The target was a DUF4376 domain-containing protein from Enterobacteriaceae, possibly a single domain of the full protein. The binder was a 113-residue nanobody.

Target sequence: IGLLLELDHRYEDERHGYIEFEGSHFQADESSRTILGQYIQADTAPEYWLDTLNTKHSPFTVDQCKALLGAIVARDQVLHSAMADNKRQIRELAEKRDYTGLKTLSESLGM

Starting nanobody: QVQLQESGGGLVQAGGSLRLSCAASGNTSSIRSMGWYRQAPGKEREFVAAIYRYGTTDYADSVKGRFTISRDNAKNTVYLQMNSLKPEDTAVYYCASINEGYWGQGTQVTVSS

Computed backbone of the complex, before any changes:
């Protein structure tokens, strides 16, 4: 029961963590995702894009906005798939009352 | 509105250990995630470690297995335990609020051969 909530928390932490892109680290928070999407949808390049050190990356093209958001979304997909697989295993072990298996899985996940 | 203060830096021989502290003050309830960055002379500032809202941690490859980030929420303090220090770890270490953009003033770590 608590293991499922811990997996949700890990997913949220990891998907919003900094992402490396073109040798720098960028924010992947909800605001950055939204703003990147707006520039892409408008087909308009921002004047610059800030990394996590507040360094201005200029020029920063629409193609770079697409690539950065694409990397963020690709990471989301990997993280979500791993979380879903772990939740499935936890539910199966719990249904069988396999408490040794639950302990082993929890330890292998660093939980 | 948030102030970050590093401490714990100093001079240490290679193979030694140090623990850095980052105390947060001000409107700390808005801080979700904390991190450590470092900057060596003549180099760009680089990511070292982060601890996120729910306690998930992340590390640069160069420090994995040697450094540990942790948090004491009661004291609004984040720690960086640095073990097996190398001369390459010599830098000014900065504490940062990852999503909010707050930075500390830095603390010097010098690792001698």
């Amino acid at each position: 029961i608590g293991l499922l909530l811990e997996l949700d928390h890990r997913y949220e932490d990891e998907r919003h963590g900094y992402i490396e892109f073109e040798g720098s680290h960028f924010q992947a928070d909800e605001s950055s995702r939204t703003i990147l999407g707006q520039y892409i949808q408008a087909d308009t390049a921002p004047e610059y894009w800030l990394d996590t050190l507040n360094t201005k990356h200029s020029p920063f093209t629409v193609d770079q906005c697409k690539a950065l958001l694409g990397a963020i979304v690709a990471r989301d997909q990997v993280l979500h798939s791993a979380m879903a697989d772990n939740k499935r295993q936890i539910r199966e072990l719990a249904e069988k009352r396999d408490y040794t298996g639950l302990k082993t899985l929890s330890e292998s996940l660093g939980m | 509105q948030v102030q970050l203060q590093e401490s714990g830096g100093g001079l240490v021989q290679a193979g030694g250990s140090l623990r850095l502290s980052c105390a947060a003050s001000g409107n700390t309830s808005s801080i979700r995630s904390m991190g450590w960055y470092r900057q060596a002379p003549g180099k760009e500032r680089e990511f070292v470690a982060a601890i996120y809202r729910y306690g998930t941690t992340d590390y640069a490859d160069s420090v994995k297995g040697r450094f540990t980030i942790s948090r004491d929420n009661a004291k609004n303090t984040v720690y960086l335990q640095m073990n097996s220090l190398k001369p390459e770890d010599t830098a000014v270490y900065y504490c940062a609020s990852i999503n909010e953009g707050y930075w500390g003033q830095g603390t010097q770590v010098t690792v001698s051969s």

Numbering ran sequentially along each chain, not by an antibody scheme. The site comprised a helical stretch of the target, including H9, E12, D13 and E14, along with loop residues G17, Y18, Q27, T52 and L53. At the start, the binder's CDR2 lay against the helix, CDR3 residue I98 met target Y18 and Q27, and framework residues Y37 and R45 rested on target L53. Structures and binding changes alike came from a model's predictions for each variant, not from measurement. Every replacement was in the binder, and each mutant was built on the incumbent, the best design up to then.

Y52F and R53Y in CDR2, with N99V in CDR3, left the predicted hold on the target far looser. Binder Y52 had lain against target D13 and G17, R53 had made a backbone hydrogen bond to D13, and N99 had only grazed the site. The mutant could not be docked reliably, so there were no new contacts to read. Removing a positive charge beside an acidic helix may have contributed.

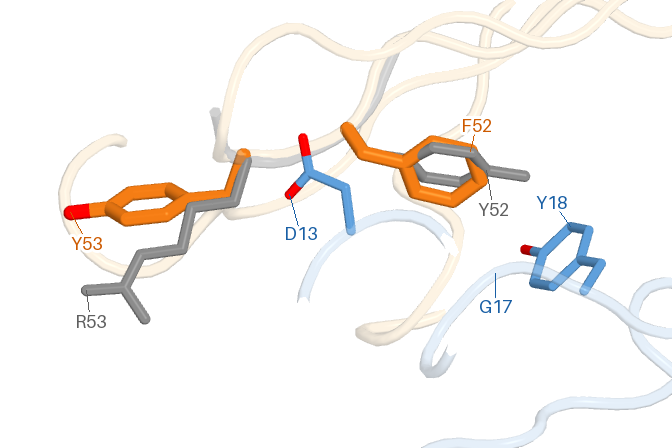
Y52F and R53Y are overlaid near target D13, G17 and Y18, with old side chains gray, new ones orange and target residues blue. Each close-up shows one of several predicted models, with close polar atoms joined by dashes; a bond that most other predictions lack is treated as absent in the text.

From what the model said, Y52F with N99S likely enhanced binding. Without its hydroxyl, the ring at 52 lay against target G17 and Y18 instead of D13 and G17, while S99 stayed peripheral. The backbone hydrogen bonds from binder R53, Y54 and G55 to target D13 disappeared. Instead, CDR1 residue R32 reached target H16 and formed a salt bridge with D13, which R53 also paired with. Charge pairing may have suited that carboxylate better, though neither replacement was tested alone. This mutant became the incumbent.

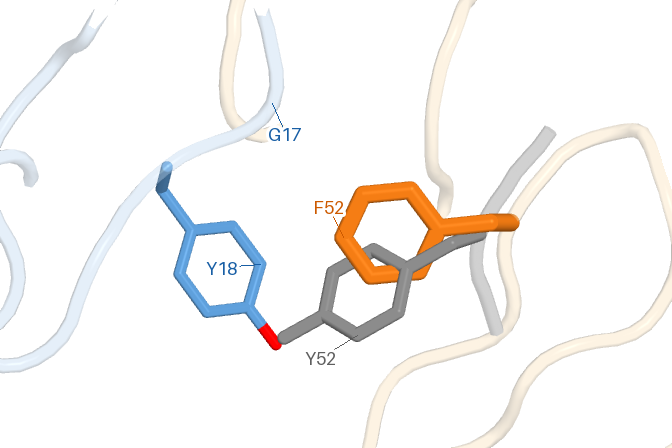
Y52F is overlaid beside target G17 and Y18.

R53K, Y54H and S99Y together were predicted to be strongly detrimental to binding, and no dependable complex emerged. Lysine kept the charge that R53 had offered target D13, but lacked arginine's broad hydrogen-bonding head. Histidine shrank the ring that had rested on target H9 and R10, and tyrosine added bulk at 99. Any of these could have been responsible.

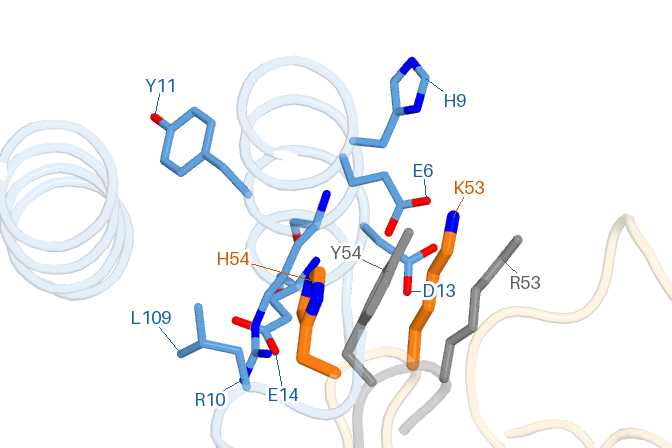
Y54H and R53K are overlaid near target H9, R10, D13 and E14.

S33T with Y54E left the modelled hold much weaker than the incumbent's, with the binder's position unresolved. S33, in CDR1, had only brushed target Y18. Glutamate at 54 gave up the aromatic surface against target H9 and R10 and brought a negative charge near D13 and E14, a plausible source of repulsion.

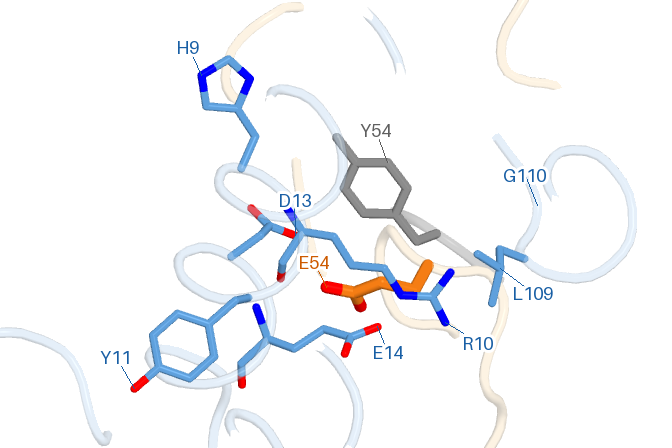
Y54E is overlaid among target H9, R10, D13 and E14.

According to the model, A50K, D58N and S99G likely diminished binding sharply, leaving no trustworthy arrangement. In CDR2, A50 had sat against target Y18 and D58 had hydrogen-bonded to it. A long, charged lysine may not have fitted where a methyl group had, and asparagine would generally accept a hydrogen bond less strongly than aspartate. Glycine removed a side chain that had hardly engaged the target.

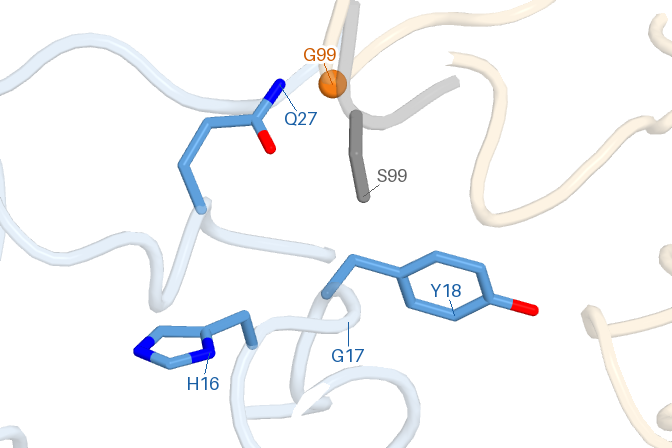
S99G is overlaid near target H16, G17, Y18 and Q27.

R32T, F52M and Y54I were expected to be very harmful to binding, and the model settled on no placement. Threonine could not reproduce the salt bridge from R32 to target D13. Methionine and isoleucine stayed hydrophobic, but lacked the flat faces that had covered target G17 and Y18 from position 52, and H9 and R10 from position 54.

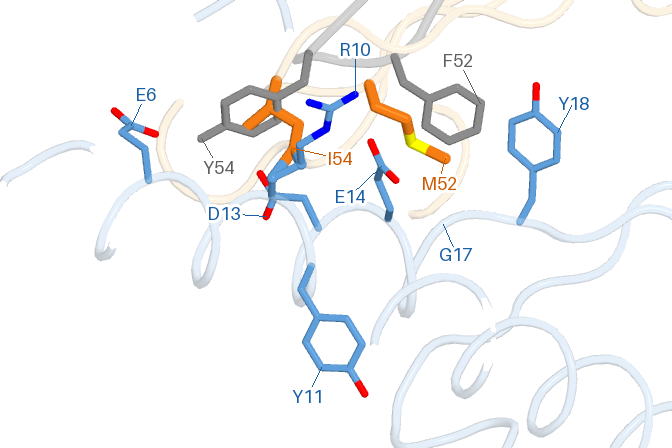
Y54I and F52M are shown near target R10, D13, G17 and Y18.

R53S, Y54G and S99D loosened the predicted hold greatly. The docking was too uncertain to inspect, but the CDR2 changes stripped away both the charge paired with target D13 and the ring against H9 and R10. Little side chain remained at the loop's tip to meet the helix, which probably mattered.

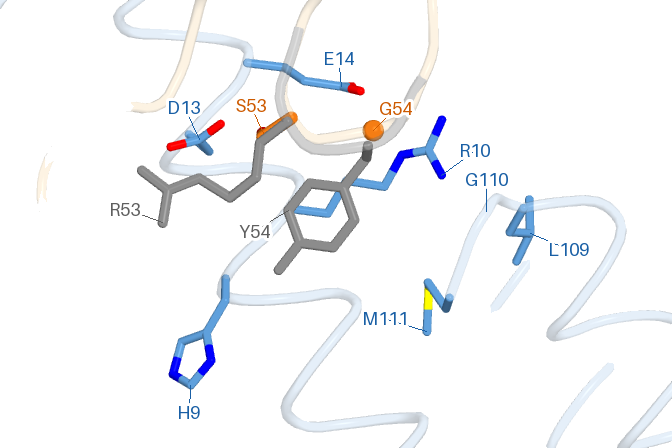
Y54G and R53S are overlaid near target H9, R10 and D13.

By the model's account, R32M, S33L and D58H likely reduced binding by a wide margin, with no credible complex. Methionine kept much of arginine's length but had no charge for target D13. Histidine replaced the carboxylate that had hydrogen-bonded to target Y18, and leucine enlarged another neighbor of that ring. Their separate effects could not be told apart.

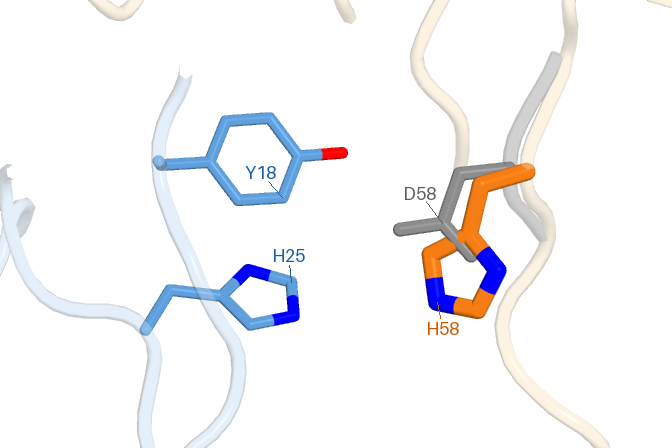
D58H is overlaid beside target Y18 and H25.

F52I, Y54R and T56I were computed to be highly detrimental relative to the incumbent, and gave no reliable geometry. Both CDR2 rings were lost, and arginine at 54 may have been unwelcome next to target R10, despite the acids nearby. Isoleucine also removed the hydroxyl of T56, which had lain at the fringe of target R10 and E14.

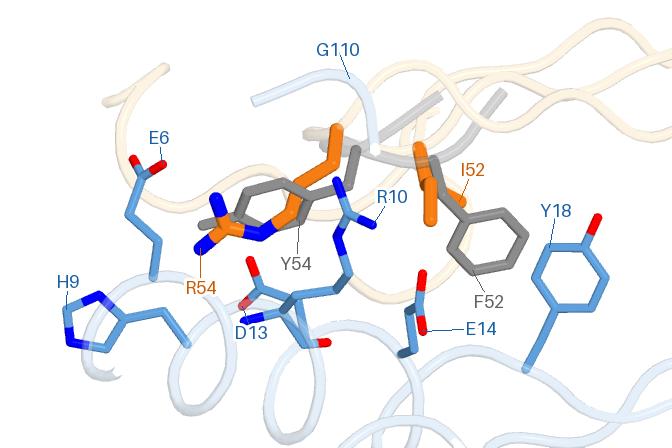
Y54R and F52I are shown near target H9, R10, D13 and Y18.

R53D with I98L left the predicted grip far looser and the binder without a convincing position. Aspartate turned a salt-bridge partner of target D13 into a like charge, the more obvious liability. I98 had nestled against target Y18 and T52, with its backbone hydrogen-bonded to Q27. Leucine's different branching might also have disturbed that fit.

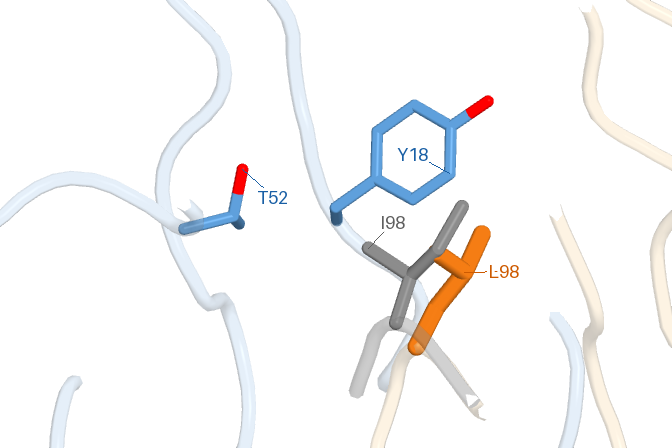
I98L is overlaid beside target Y18 and T52.

From the model's output, F52Y, Y54F and T56G likely weakened binding severely, and the complex was left undefined. The aromatic swaps merely added a hydroxyl at 52, near target G17 and Y18, and removed one at 54, near H9 and R10. T56 had made only glancing contact, so the earlier contacts did not explain so large a drop. Glycine may have made CDR2 too flexible.

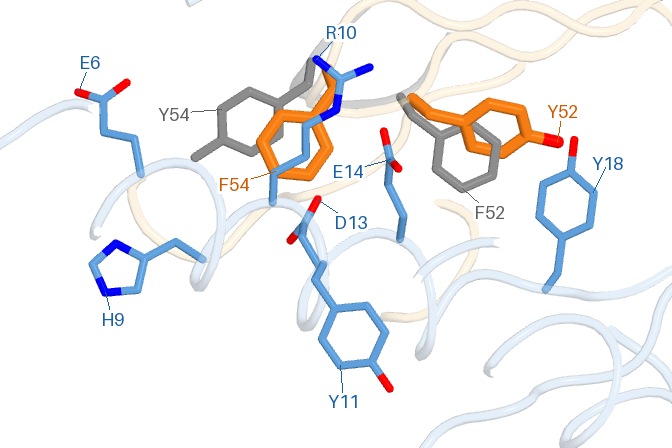
Y54F and F52Y are overlaid near target H9, R10, D13 and Y18.

Y54L with D58E was predicted to be strongly unfavorable for binding, with no secure docking. Leucine offered target H9 and R10 a branched surface in place of a ring. Glutamate preserved the charge at 58 but lengthened the side chain by one carbon, perhaps misplacing the hydrogen bond to target Y18.

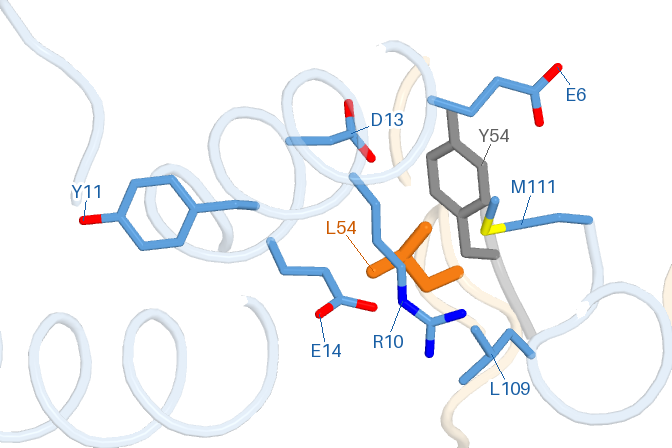
Y54L is overlaid near target E6, R10, D13 and E14.

R32H, F52L and Y54F made the computed hold much looser, and no pose could be trusted. Histidine, shorter than arginine and mostly neutral, was a doubtful partner for target D13. Leucine removed the ring over target G17 and Y18, whereas phenylalanine at 54 kept the one that had faced H9 and R10.

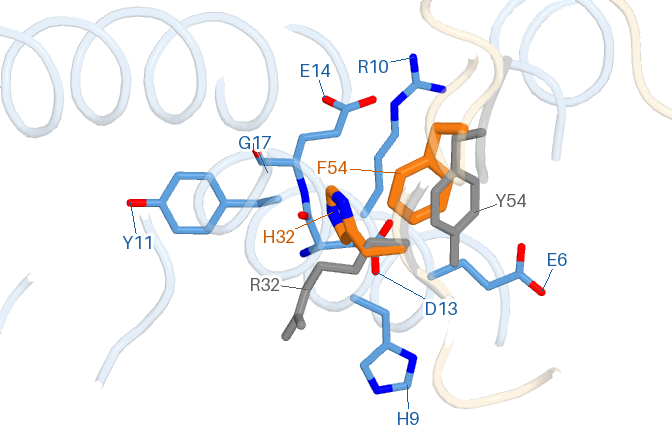
Y54F and R32H are overlaid near target H9, R10, D13 and G17.

In the model's estimate, F52G with S99G likely diminished binding greatly. Here a complex was resolved, with the binder shifted. G52 no longer covered target G17 and Y18 and only skimmed D13, while G99 gained a backbone hydrogen bond to target Q27. Binder residues 53 to 55 recovered their backbone bonds to D13, but R32 lost its salt bridge there and framework F47 left target H25. The added backbone bonds apparently did not make up for the lost side-chain contacts.

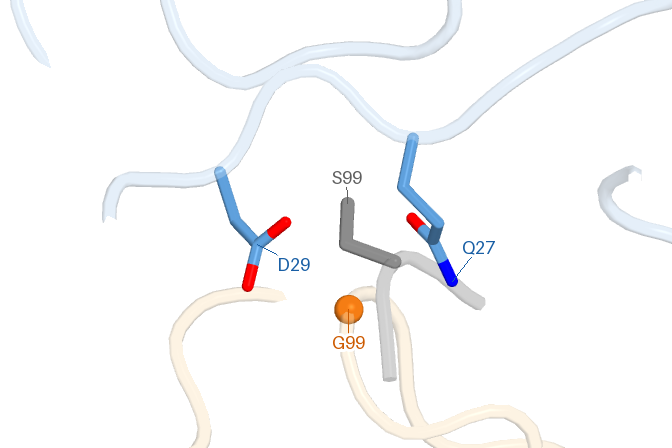
S99G is overlaid beside target Q27 and D29.

D58E with I98N was expected to be very detrimental to binding, and yielded no interpretable interface. Both positions had contacted target Y18, D58 by a hydrogen bond and I98 through its hydrocarbon side chain. Lengthening the first and making the second polar may have unsettled the fit around that ring.

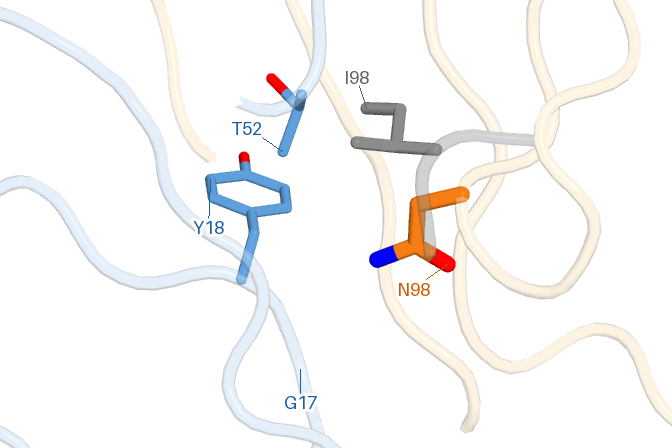
I98N is overlaid near target G17, Y18 and T52.

S33P, Y54S and I98P left the predicted hold far weaker, with the binder's placement uncertain. Serine removed the ring against target H9 and R10. Proline restricts the backbone and has no amide hydrogen, so it could have distorted CDR1 at 33 or upset the backbone bond from 98 to target Q27.

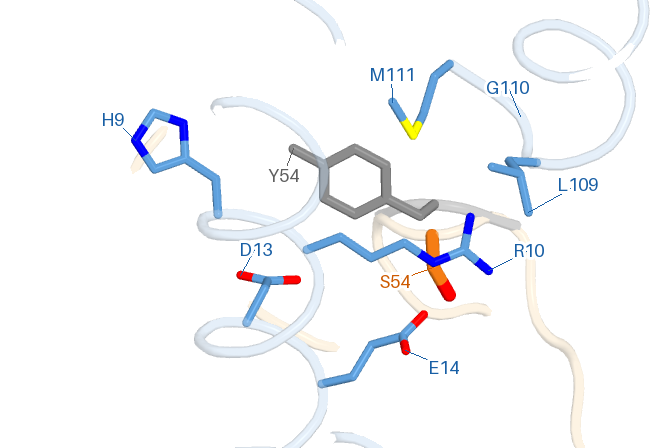
Y54S is overlaid near target H9, R10, D13 and E14.

The model indicated that R32Y, S33G and I98N likely cut binding sharply, and it found no convincing complex. Tyrosine could not supply the charge that R32 had offered target D13. Glycine at 33 and asparagine at 98 also left less nonpolar surface for target Y18, so both the helix and loop contacts may have suffered.

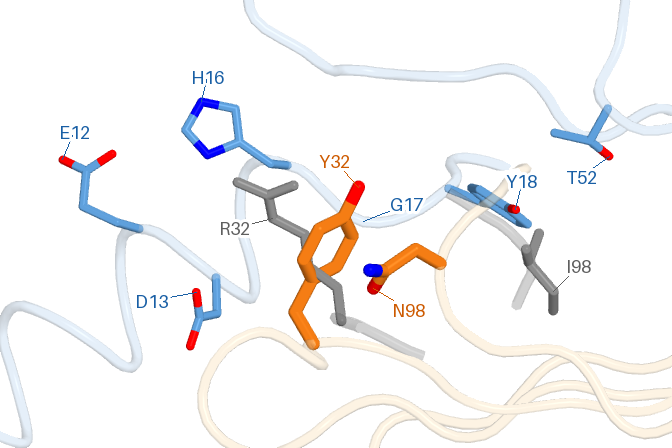
R32Y and I98N are shown near target D13, H16, Y18 and T52.

S33L, F52Y and Y54F were predicted to be beneficial for binding relative to the incumbent. L33 pressed against target Y18, which serine had scarcely reached, and Y52 moved off Y18 to lie against D13, E14 and G17. F54 kept target H9 and R10, added E6 and D13, and made a backbone hydrogen bond to R10. Binder T56 closed onto target E14, while framework Y37 lost its hydrogen bond to target T52. Leucine may have taken over the covering of Y18, freeing the ring at 52 to face the helix. The same aromatic swaps had fared badly alongside T56G, as had S33L alongside R32M and D58H, so context evidently mattered and no single replacement could be credited. This mutant became the incumbent.

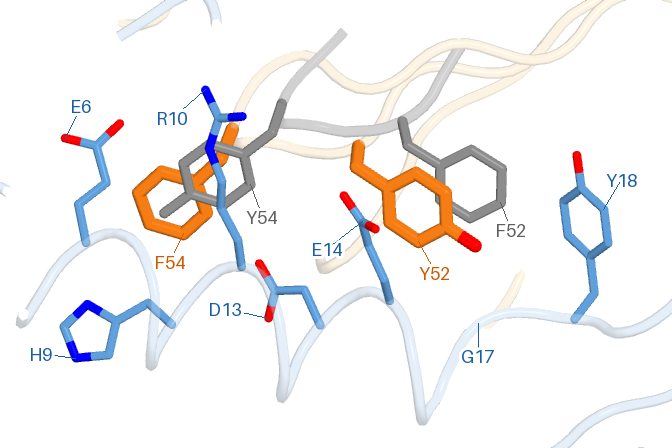
Y54F and F52Y are shown against target E6, H9, R10, D13, E14 and G17.

That design was the best overall, differing from the start by S33L, Y54F and N99S. Its predicted binding was far better than the starting nanobody's, although the modelled interface was only moderately confident.

Final nanobody: QVQLQESGGGLVQAGGSLRLSCAASGNTSSIRLMGWYRQAPGKEREFVAAIYRFGTTDYADSVKGRFTISRDNAKNTVYLQMNSLKPEDTAVYYCASISEGYWGQGTQVTVSS

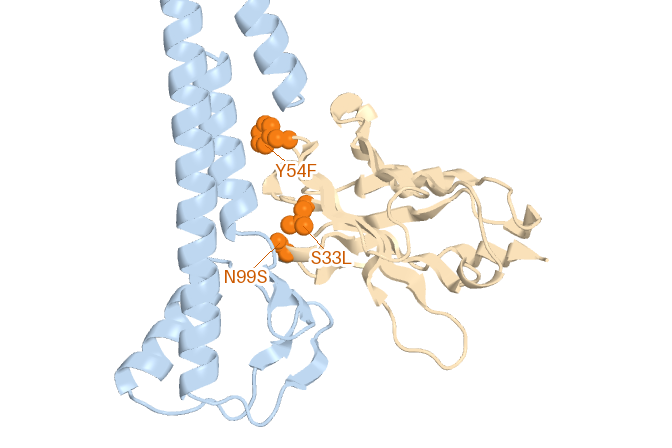
The whole final complex is shown with the target pale blue, the binder pale orange and the side chains that differ from the start as orange spheres.

Since every mutant carried several replacements, the preferences of individual positions remained inferences. Along the target helix, the predictions favored arginines at binder 32 and 53 to pair with D13, tyrosine or phenylalanine at 52 over G17, and an aromatic ring at 54 against H9 and R10, with T56 hydrogen-bonding to E14. Around target Y18, they favored nonpolar side chains at binder 33, 47, 50 and 98 (leucine, phenylalanine, alanine and isoleucine), plus a hydrogen bond from the short carboxylate of D58. Framework residues Y37, R45 and W103 covered target L53, and serine was accommodated at 99.

The predictions disfavored combinations that removed either arginine, put an acid at 53 or 54, gave up the six-membered ring at 52 or 54, altered D58 or I98, or introduced glycine or proline into the contacting loops. Overall, they favored positive charge at the target's D13, flat rings along its helix and a close, largely nonpolar fit around its Y18.